# A minibinder against a RimJ/RimL family N-acetyltransferase

The starting design was a 65-residue minibinder with one helix and four strands, modelled with its second strand paired to a strand of the target, a RimJ/RimL family protein N-acetyltransferase from the Terrabacteria group. Every structure and binding effect described here was predicted by computation, not measured.

Target sequence: MIRTELLAAVPTLRSPRLLLRPMGPQYFPQVWRVLADPELARLTGTHHRFTEQQVRDHLARVGTDRTRADWAIVRKEDNSFLGEVVLDELDEPNGSMNYRISLRETKICGQGYGTEAGRAVVNFGLAVLGLHRISLEVFSFNERAMASYRKLGFRPEGVLREALCWEGRRYDAHLMAVLASDLVDSPADSAVDSAVGGTATPAPDIDTAAATTEPVPGGTRS

Starting design: MSLLERVVAALAPDGEPEYLVSVERGDVYEVVVRIHFPRENVSRIYRLRFIFRRGRLVKLVVERL

Here is the predicted structure of the unmutated complex.
Amino acid sequence: MIRTELLAAVPTLRSPRLLLRPMGPQYFPQVWRVLADPELARLTGTHHRFTEQQVRDHLARVGTDRTRADWAIVRKEDNSFLGEVVLDELDEPNGSMNYRISLRETKICGQGYGTEAGRAVVNFGLAVLGLHRISLEVFSFNERAMASYRKLGFRPEGVLREALCWEGRRYDAHLMAVLASDLVDSPADSAVDSAVGGTATPAPDIDTAAATTEPVPGGTRS
Amino acid sequence: MSLLERVVAALAPDGEPEYLVSVERGDVYEVVVRIHFPRENVSRIYRLRFIFRRGRLVKLVVERL
């Protein structure tokens, strides 16, 4: 069953180098700068220009929209905003969501942050939220994204021929998906092809000093 | 040895853990771990939910996926 309460109150996700924090209005300056990047518009096939108010309104609503979960990708080392990663378009009867990710600029790409963030979100969606399926669409010229998605276990499902018109040229959109059963049947994953983007990590830092304490007597109301 | 590592060692003394995702929401901390059992050459996925109150663990839920 899908734990839709986690979409109403999106949790923070942790990976070795990243915190994926719930997206919100506090990230407006960073999101606005990313949306102004024409290379990102090209990579996502985005023809629309968003007004400042539309972006602010989106950020104000995103935390209470039960059909999506949006995260700011934050690097632990320096608290810098690297981009966003999103599960949206919840199809609850079929147990599926759409996935997308955008990093703020090319100098961050190639360091495995996108794959690391994506792995956290895919594992959250399939193993914690309870999705059966996560899918995405990627344009044929975005080779870096396709390579990252393959590392995350996404498999091709088809091609939407000439789905994008961009600057007078037509490009295919590739459909890819990953299933909950792929987690159970996953061979040793491809984490070793990235020095910092793998899923094999040391134990997370959850030890808060209460280690080994026996449970306190229950007074909790449910 | 951390609390998480002790729990994983109890689940699988000879297992090789791979931590897939950590989820934090207030006093609740969830970890998904894939444990490879070399003798059987199989992997299993567990979801561990640690529930804290005032910094103390009050409940641990272990679920095999």

Binder Ser22 and Glu24 made backbone hydrogen bonds with target Arg14 and Thr12, while binder Val23 nestled among target Pro11, Leu13, Phe124 and Val128. Binder Leu4, Tyr19, Tyr29 and Phe50 met a target loop around Pro204 and Ile206. Target Arg3 formed a salt bridge with binder Glu30 but also lay near the like charges of binder Arg25, Arg47 and Arg49.

## Around target Arg3 and the interface rim

Round 1 tried Arg6Glu + Glu30Tyr. Binder Arg6, on the helix, had no lasting target contact, and Glu30, on the third strand, paired with target Arg3. The variant ranked worse and was dropped. Glu6 stayed unengaged, Tyr30 rested on target Val128, and binder Arg25 gained hydrogen bonds to the target backbone. These gains may not have repaid the lost salt bridge, although neither replacement was tested alone.

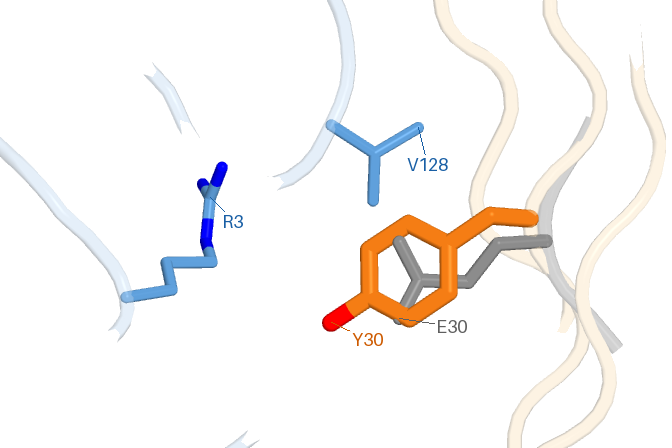
Glu30Tyr beside target Arg3 and Val128, with the old side chain gray, the new one orange and target residues blue. The close-ups each come from a single predicted structure, whose polar contacts are dashed; the text goes by what most predictions agree on, which may be fewer bonds.

Round 2 made Glu16Arg on the binder's first strand, where the glutamate had no regular partner. The ranking hardly moved, and the replacement was not kept. Arg16 only grazed target Val192, probably too little for the charge reversal to matter.

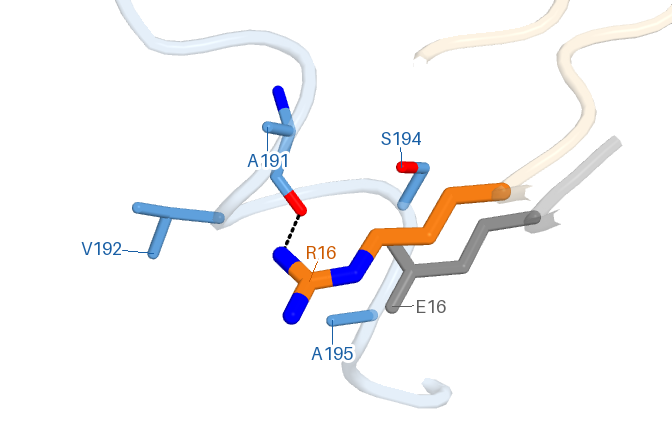
Glu16Arg near target Ala191, Val192, Ser194 and Ala195.

Round 3 combined Leu3Ile + Ile45Val. Binder Leu3, on the helix, brushed target Asp207, and Ile45, on the fourth strand, lay against target Leu183 and Val184. Predicted binding was about the same, so the starting design stood. Ile3 contacted target Ile206 and Asp207, with a backbone hydrogen bond to the latter, and Val45 kept both partners. The added contacts brought no evident benefit.

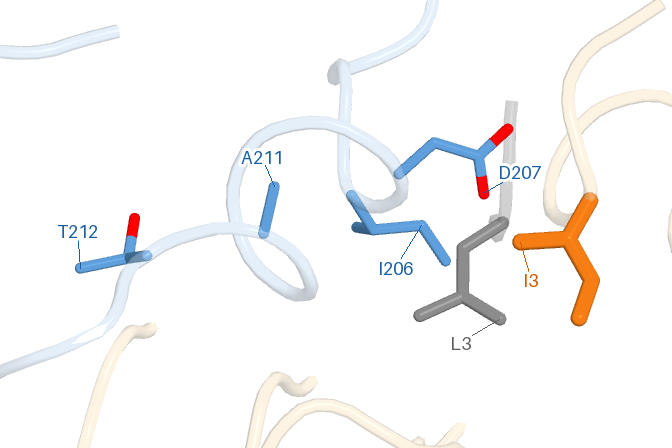
Leu3Ile with target Ile206, Asp207, Ala211 and Thr212.

Round 4 introduced Arg25Tyr + Leu65Met. Binder Arg25, on the second strand, touched target Leu6 and Pro11 close to target Arg3, while the binder's terminal Leu65 touched target Ala127. The pair was predicted to bind better and became the working design. Tyr25 kept both nonpolar contacts and hydrogen-bonded to Arg3, and Met65 still met Ala127. Tyrosine plausibly suited this site by removing charge repulsion while offering a ring for packing and a hydroxyl for hydrogen bonding.

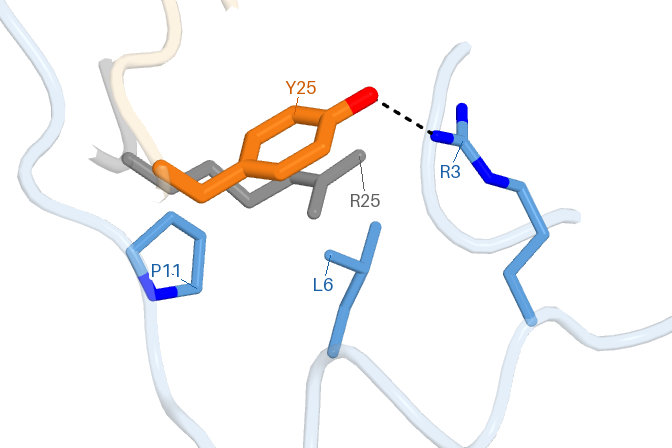
Arg25Tyr among target Arg3, Leu6 and Pro11.

## The binder's sheet and the paired strands

Round 5 altered the third strand with Tyr29Val + His36Tyr. In the working design, binder Tyr29 lay on target Pro204 and Ile206, and His36 had no consistent contact. This variant ranked better, and both replacements were carried forward. Val29 sat against target Ile206 and Ala209, and Tyr36 reached target Ala188. A compact, strand-favoring valine may have fitted the loop better, or the new aromatic contact may have helped; the credit could not be divided.

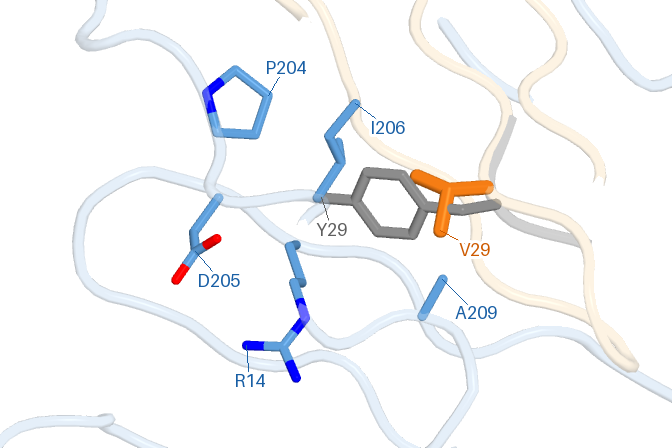
Tyr29Val with target Arg14, Pro204, Ile206 and Ala209.

Round 6 applied Val23Gly + Glu24Arg to the pairing strand. Binder Val23 contacted target Pro11, Leu13 and Phe124, while Glu24 bonded to the backbone of target Thr12 and formed a salt bridge with target Arg14. By the model, the variant was far less likely to bind, and it was discarded. It could not be placed reliably on the target, so its contacts were unknown. Glycine removes a hydrophobic side chain and loosens strands, and arginine would bring a like charge toward Arg14; either could have contributed.

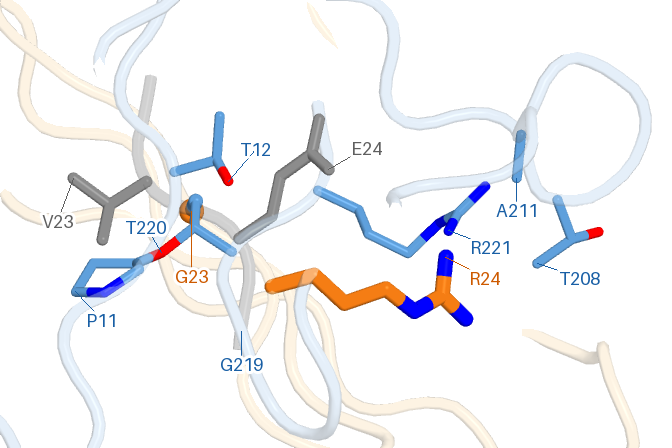
Val23Gly + Glu24Arg with target residues including Pro11, Thr12 and Thr208.

Round 7 tested Arg53Glu on the binder's fourth strand, where the arginine had no stable target contact. It ranked about level with the working design and was set aside. Glu53 found no partner either, which probably explained the indifference to charge.

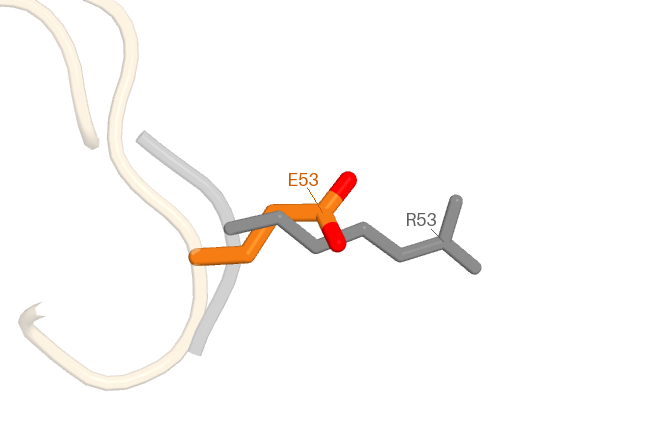
Arg53Glu, with no target residue near enough to draw.

In round 8 the replacement was Ser22Val. Binder Ser22 paired with the backbone of target Arg14 and touched target Pro204. The model judged the variant more likely to bind, and it became the working design. Val22 preserved both interactions and also packed against Arg14, although binder Leu3 lost a contact with target Ile206. Valine's branched side chain favors strand geometry, so it likely steadied the pairing while adding nonpolar surface.

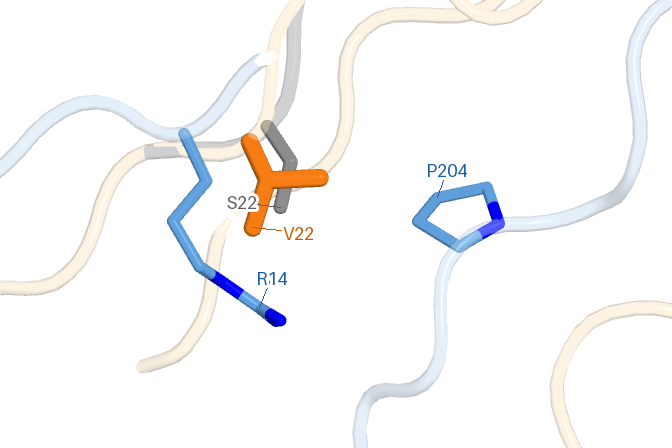
Ser22Val with target Arg14 and Pro204.

Round 9 joined Ser43Thr + Arg53Glu on the fourth strand. Binder Ser43 skimmed target Val184, and Arg53 remained unpartnered. Predicted binding was essentially unchanged, and neither was retained. Thr43 made the same faint contact and Glu53 no steady one, suggesting that both lay at the margin.

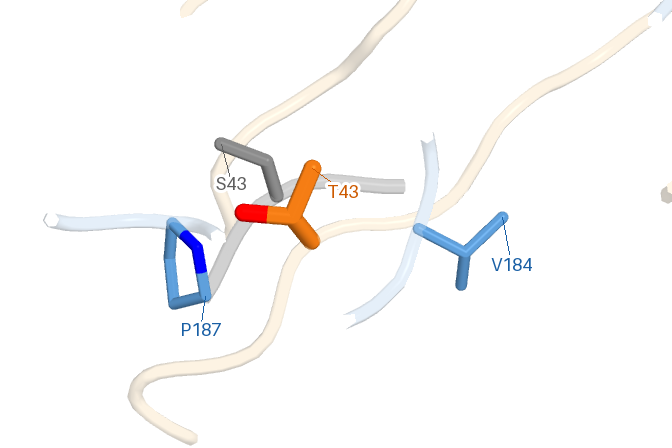
Ser43Thr near target Val184 and Pro187.

Round 10 tried Glu24Ile + Phe50Glu. Binder Glu24 held the salt bridge to target Arg14, and Phe50, on the fourth strand, leaned on target Ile206. The result ranked worse and was rejected. Ile24 kept the backbone bond to target Thr12 but lost Arg14, and Glu50 no longer met Ile206. The binder also shifted, gaining contacts with target Phe124 and Val128 while its Leu4 left target Pro204 and Ile206. The missing salt bridge, a charge introduced beside a hydrophobic patch, or both could have been responsible.

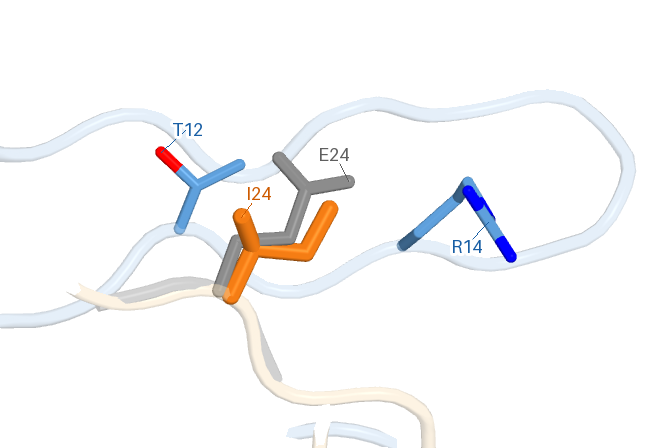
Glu24Ile beside target Thr12 and Arg14.

## Contacts with the target's loops and helices

Round 11 made Tyr25Gln, replacing the binder ring that touched target Leu6 and Pro11 and hydrogen-bonded to target Arg3. The variant was predicted to bind worse, so tyrosine stayed. Gln25 kept Pro11 and bonded to the backbone of target Ala9, but lost Leu6 and Arg3. Since glutamine is also neutral, tyrosine apparently offered more than relief from repulsion.

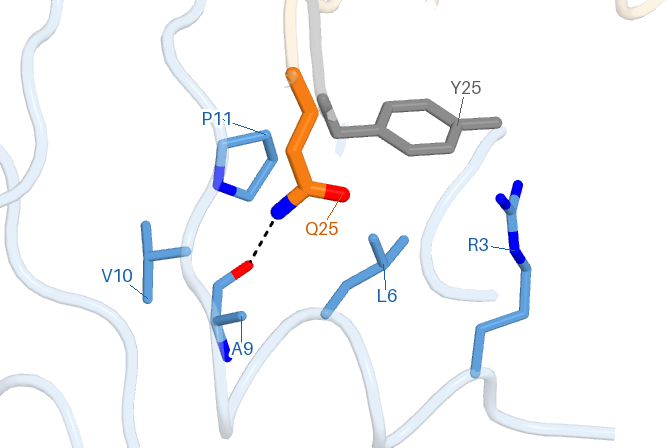
Tyr25Gln among target Arg3, Leu6, Ala9 and Pro11.

Round 12 placed Val31Lys on the binder's third strand, where valine lightly touched target Pro204 and Ile206. It ranked worse and was not adopted. Lys31 made no lasting contact, the binder moved, and its helix residues Leu4 and Glu5 lost their hold on the target loop. A long, charged side chain probably disturbed this nonpolar junction, even though the valine itself had made little contact.

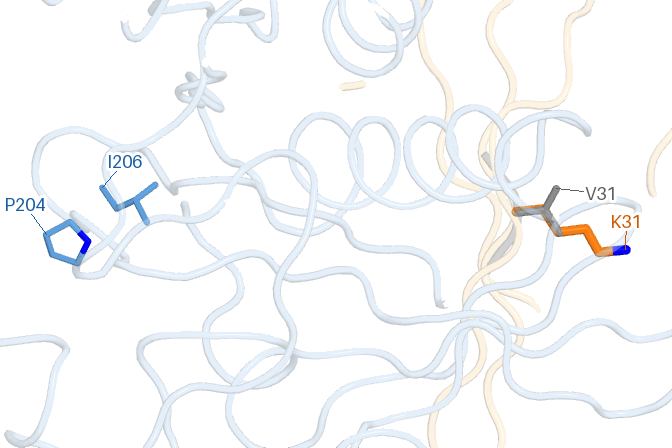
Val31Lys with target Pro204 and Ile206.

Round 13 returned to Arg53Glu, with binder Arg53 still free of steady target contacts. The ranking was much the same, and the working design stood. Glu53 again had no partner, consistent with a position outside the interface.

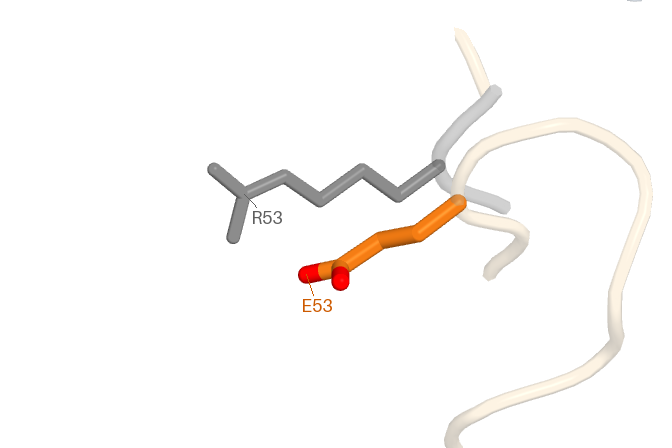
Arg53Glu, with no target residue within drawing distance.

Round 14 examined Ser43Thr alone, at the binder serine that grazed target Val184. The variant was about as likely to bind, by the model, and was not kept. Thr43 remained in marginal contact, so its extra methyl group seemed to add little. A new contact between binder Phe52 and target Thr208 made no evident difference.

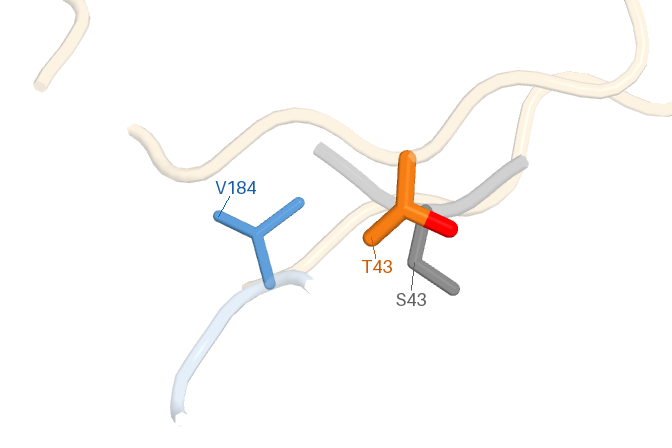
Ser43Thr beside target Val184.

Round 15 introduced Val32Pro on the binder's third strand, where valine rested on Ala127 of a target helix. Predicted binding improved, and the proline entered the working design. Pro32 met both target Ala127 and Val128; binder Ser43 settled onto target Val184, while binder Met65 lost a contact with target Leu183. Proline often disrupts strands because it lacks a backbone NH, but here its rigid ring may have fitted the helix surface.

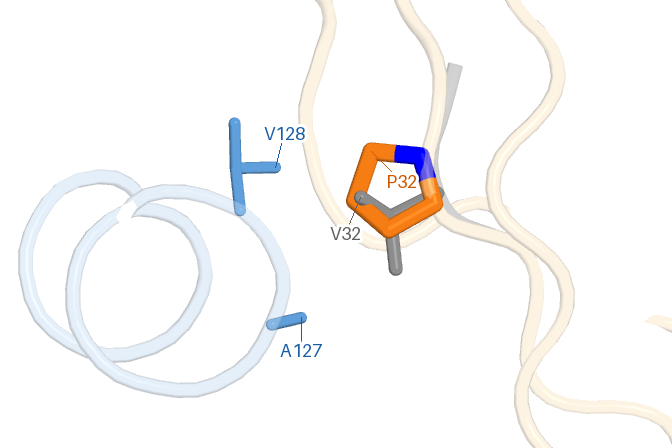
Val32Pro with target Ala127 and Val128.

Round 16 combined Tyr19Met + Glu24Gln. Binder Tyr19, on the first strand, covered target Ala203 and Pro204, and Glu24 paired its charge with target Arg14. The variant ranked worse and was dropped. Met19 had no persistent contact, and Gln24 retained only the backbone bond to target Thr12. Losing the ring, the salt bridge or both could account for the decline.

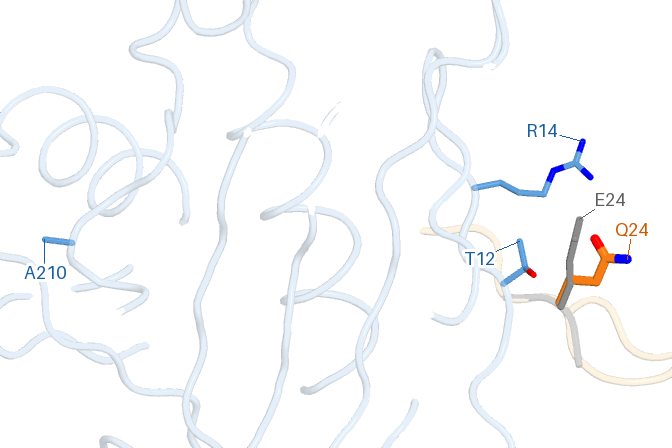
Glu24Gln with target Thr12, Arg14 and Ala210.

Round 17 made Met65Leu, restoring the binder's original terminal residue where methionine touched target Ala127. The two ranked about equally, and methionine stayed. Leu65 also touched Ala127, and binder Arg47 gained a hydrogen bond to the backbone of target Val128. This tie suggested that Tyr25 had supplied the gain in round 4.

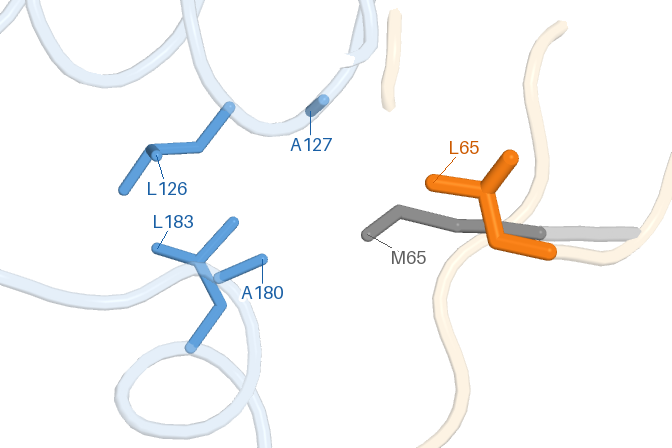
Met65Leu among target Leu126, Ala127, Ala180 and Leu183.

## The whole interface

The best design was the one from round 15, carrying Ser22Val + Arg25Tyr + Tyr29Val + Val32Pro + His36Tyr + Leu65Met. It ranked far better than the start, and its interface was predicted with confidence.

Final design: MSLLERVVAALAPDGEPEYLVVVEYGDVVEVPVRIYFPRENVSRIYRLRFIFRRGRLVKLVVERM

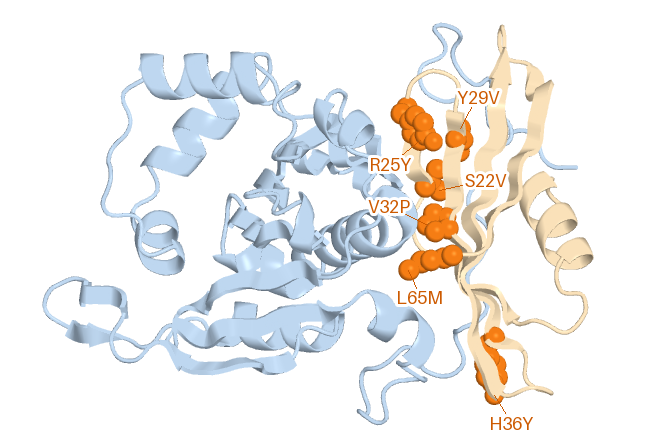
The final complex, with the target pale blue, the binder pale orange and side chains that differ from the start as orange spheres.

The predictions favored a binder strand paired with target Thr12 and Arg14, bearing valine at position 22 and tyrosine at 25. They also supported a hydrophobic residue at 23 and glutamates at 24 and 30, facing target Arg14 and Arg3, although these were changed only in paired replacements.

Against the target loop around Pro204 and Ile206, the favored binder surface was nonpolar or aromatic: Leu4, Tyr19, Val29, Val31 and Phe50, of which only Val31 was tested alone. Proline was preferred at binder position 32, facing target Ala127 and Val128, while positions 16, 43, 53 and 65 tolerated the alternatives tried. By the model, the changes to avoid were putting charge into the loop-facing patch, giving up either salt bridge, and stripping hydrophobic or aromatic side chains from the pairing strand.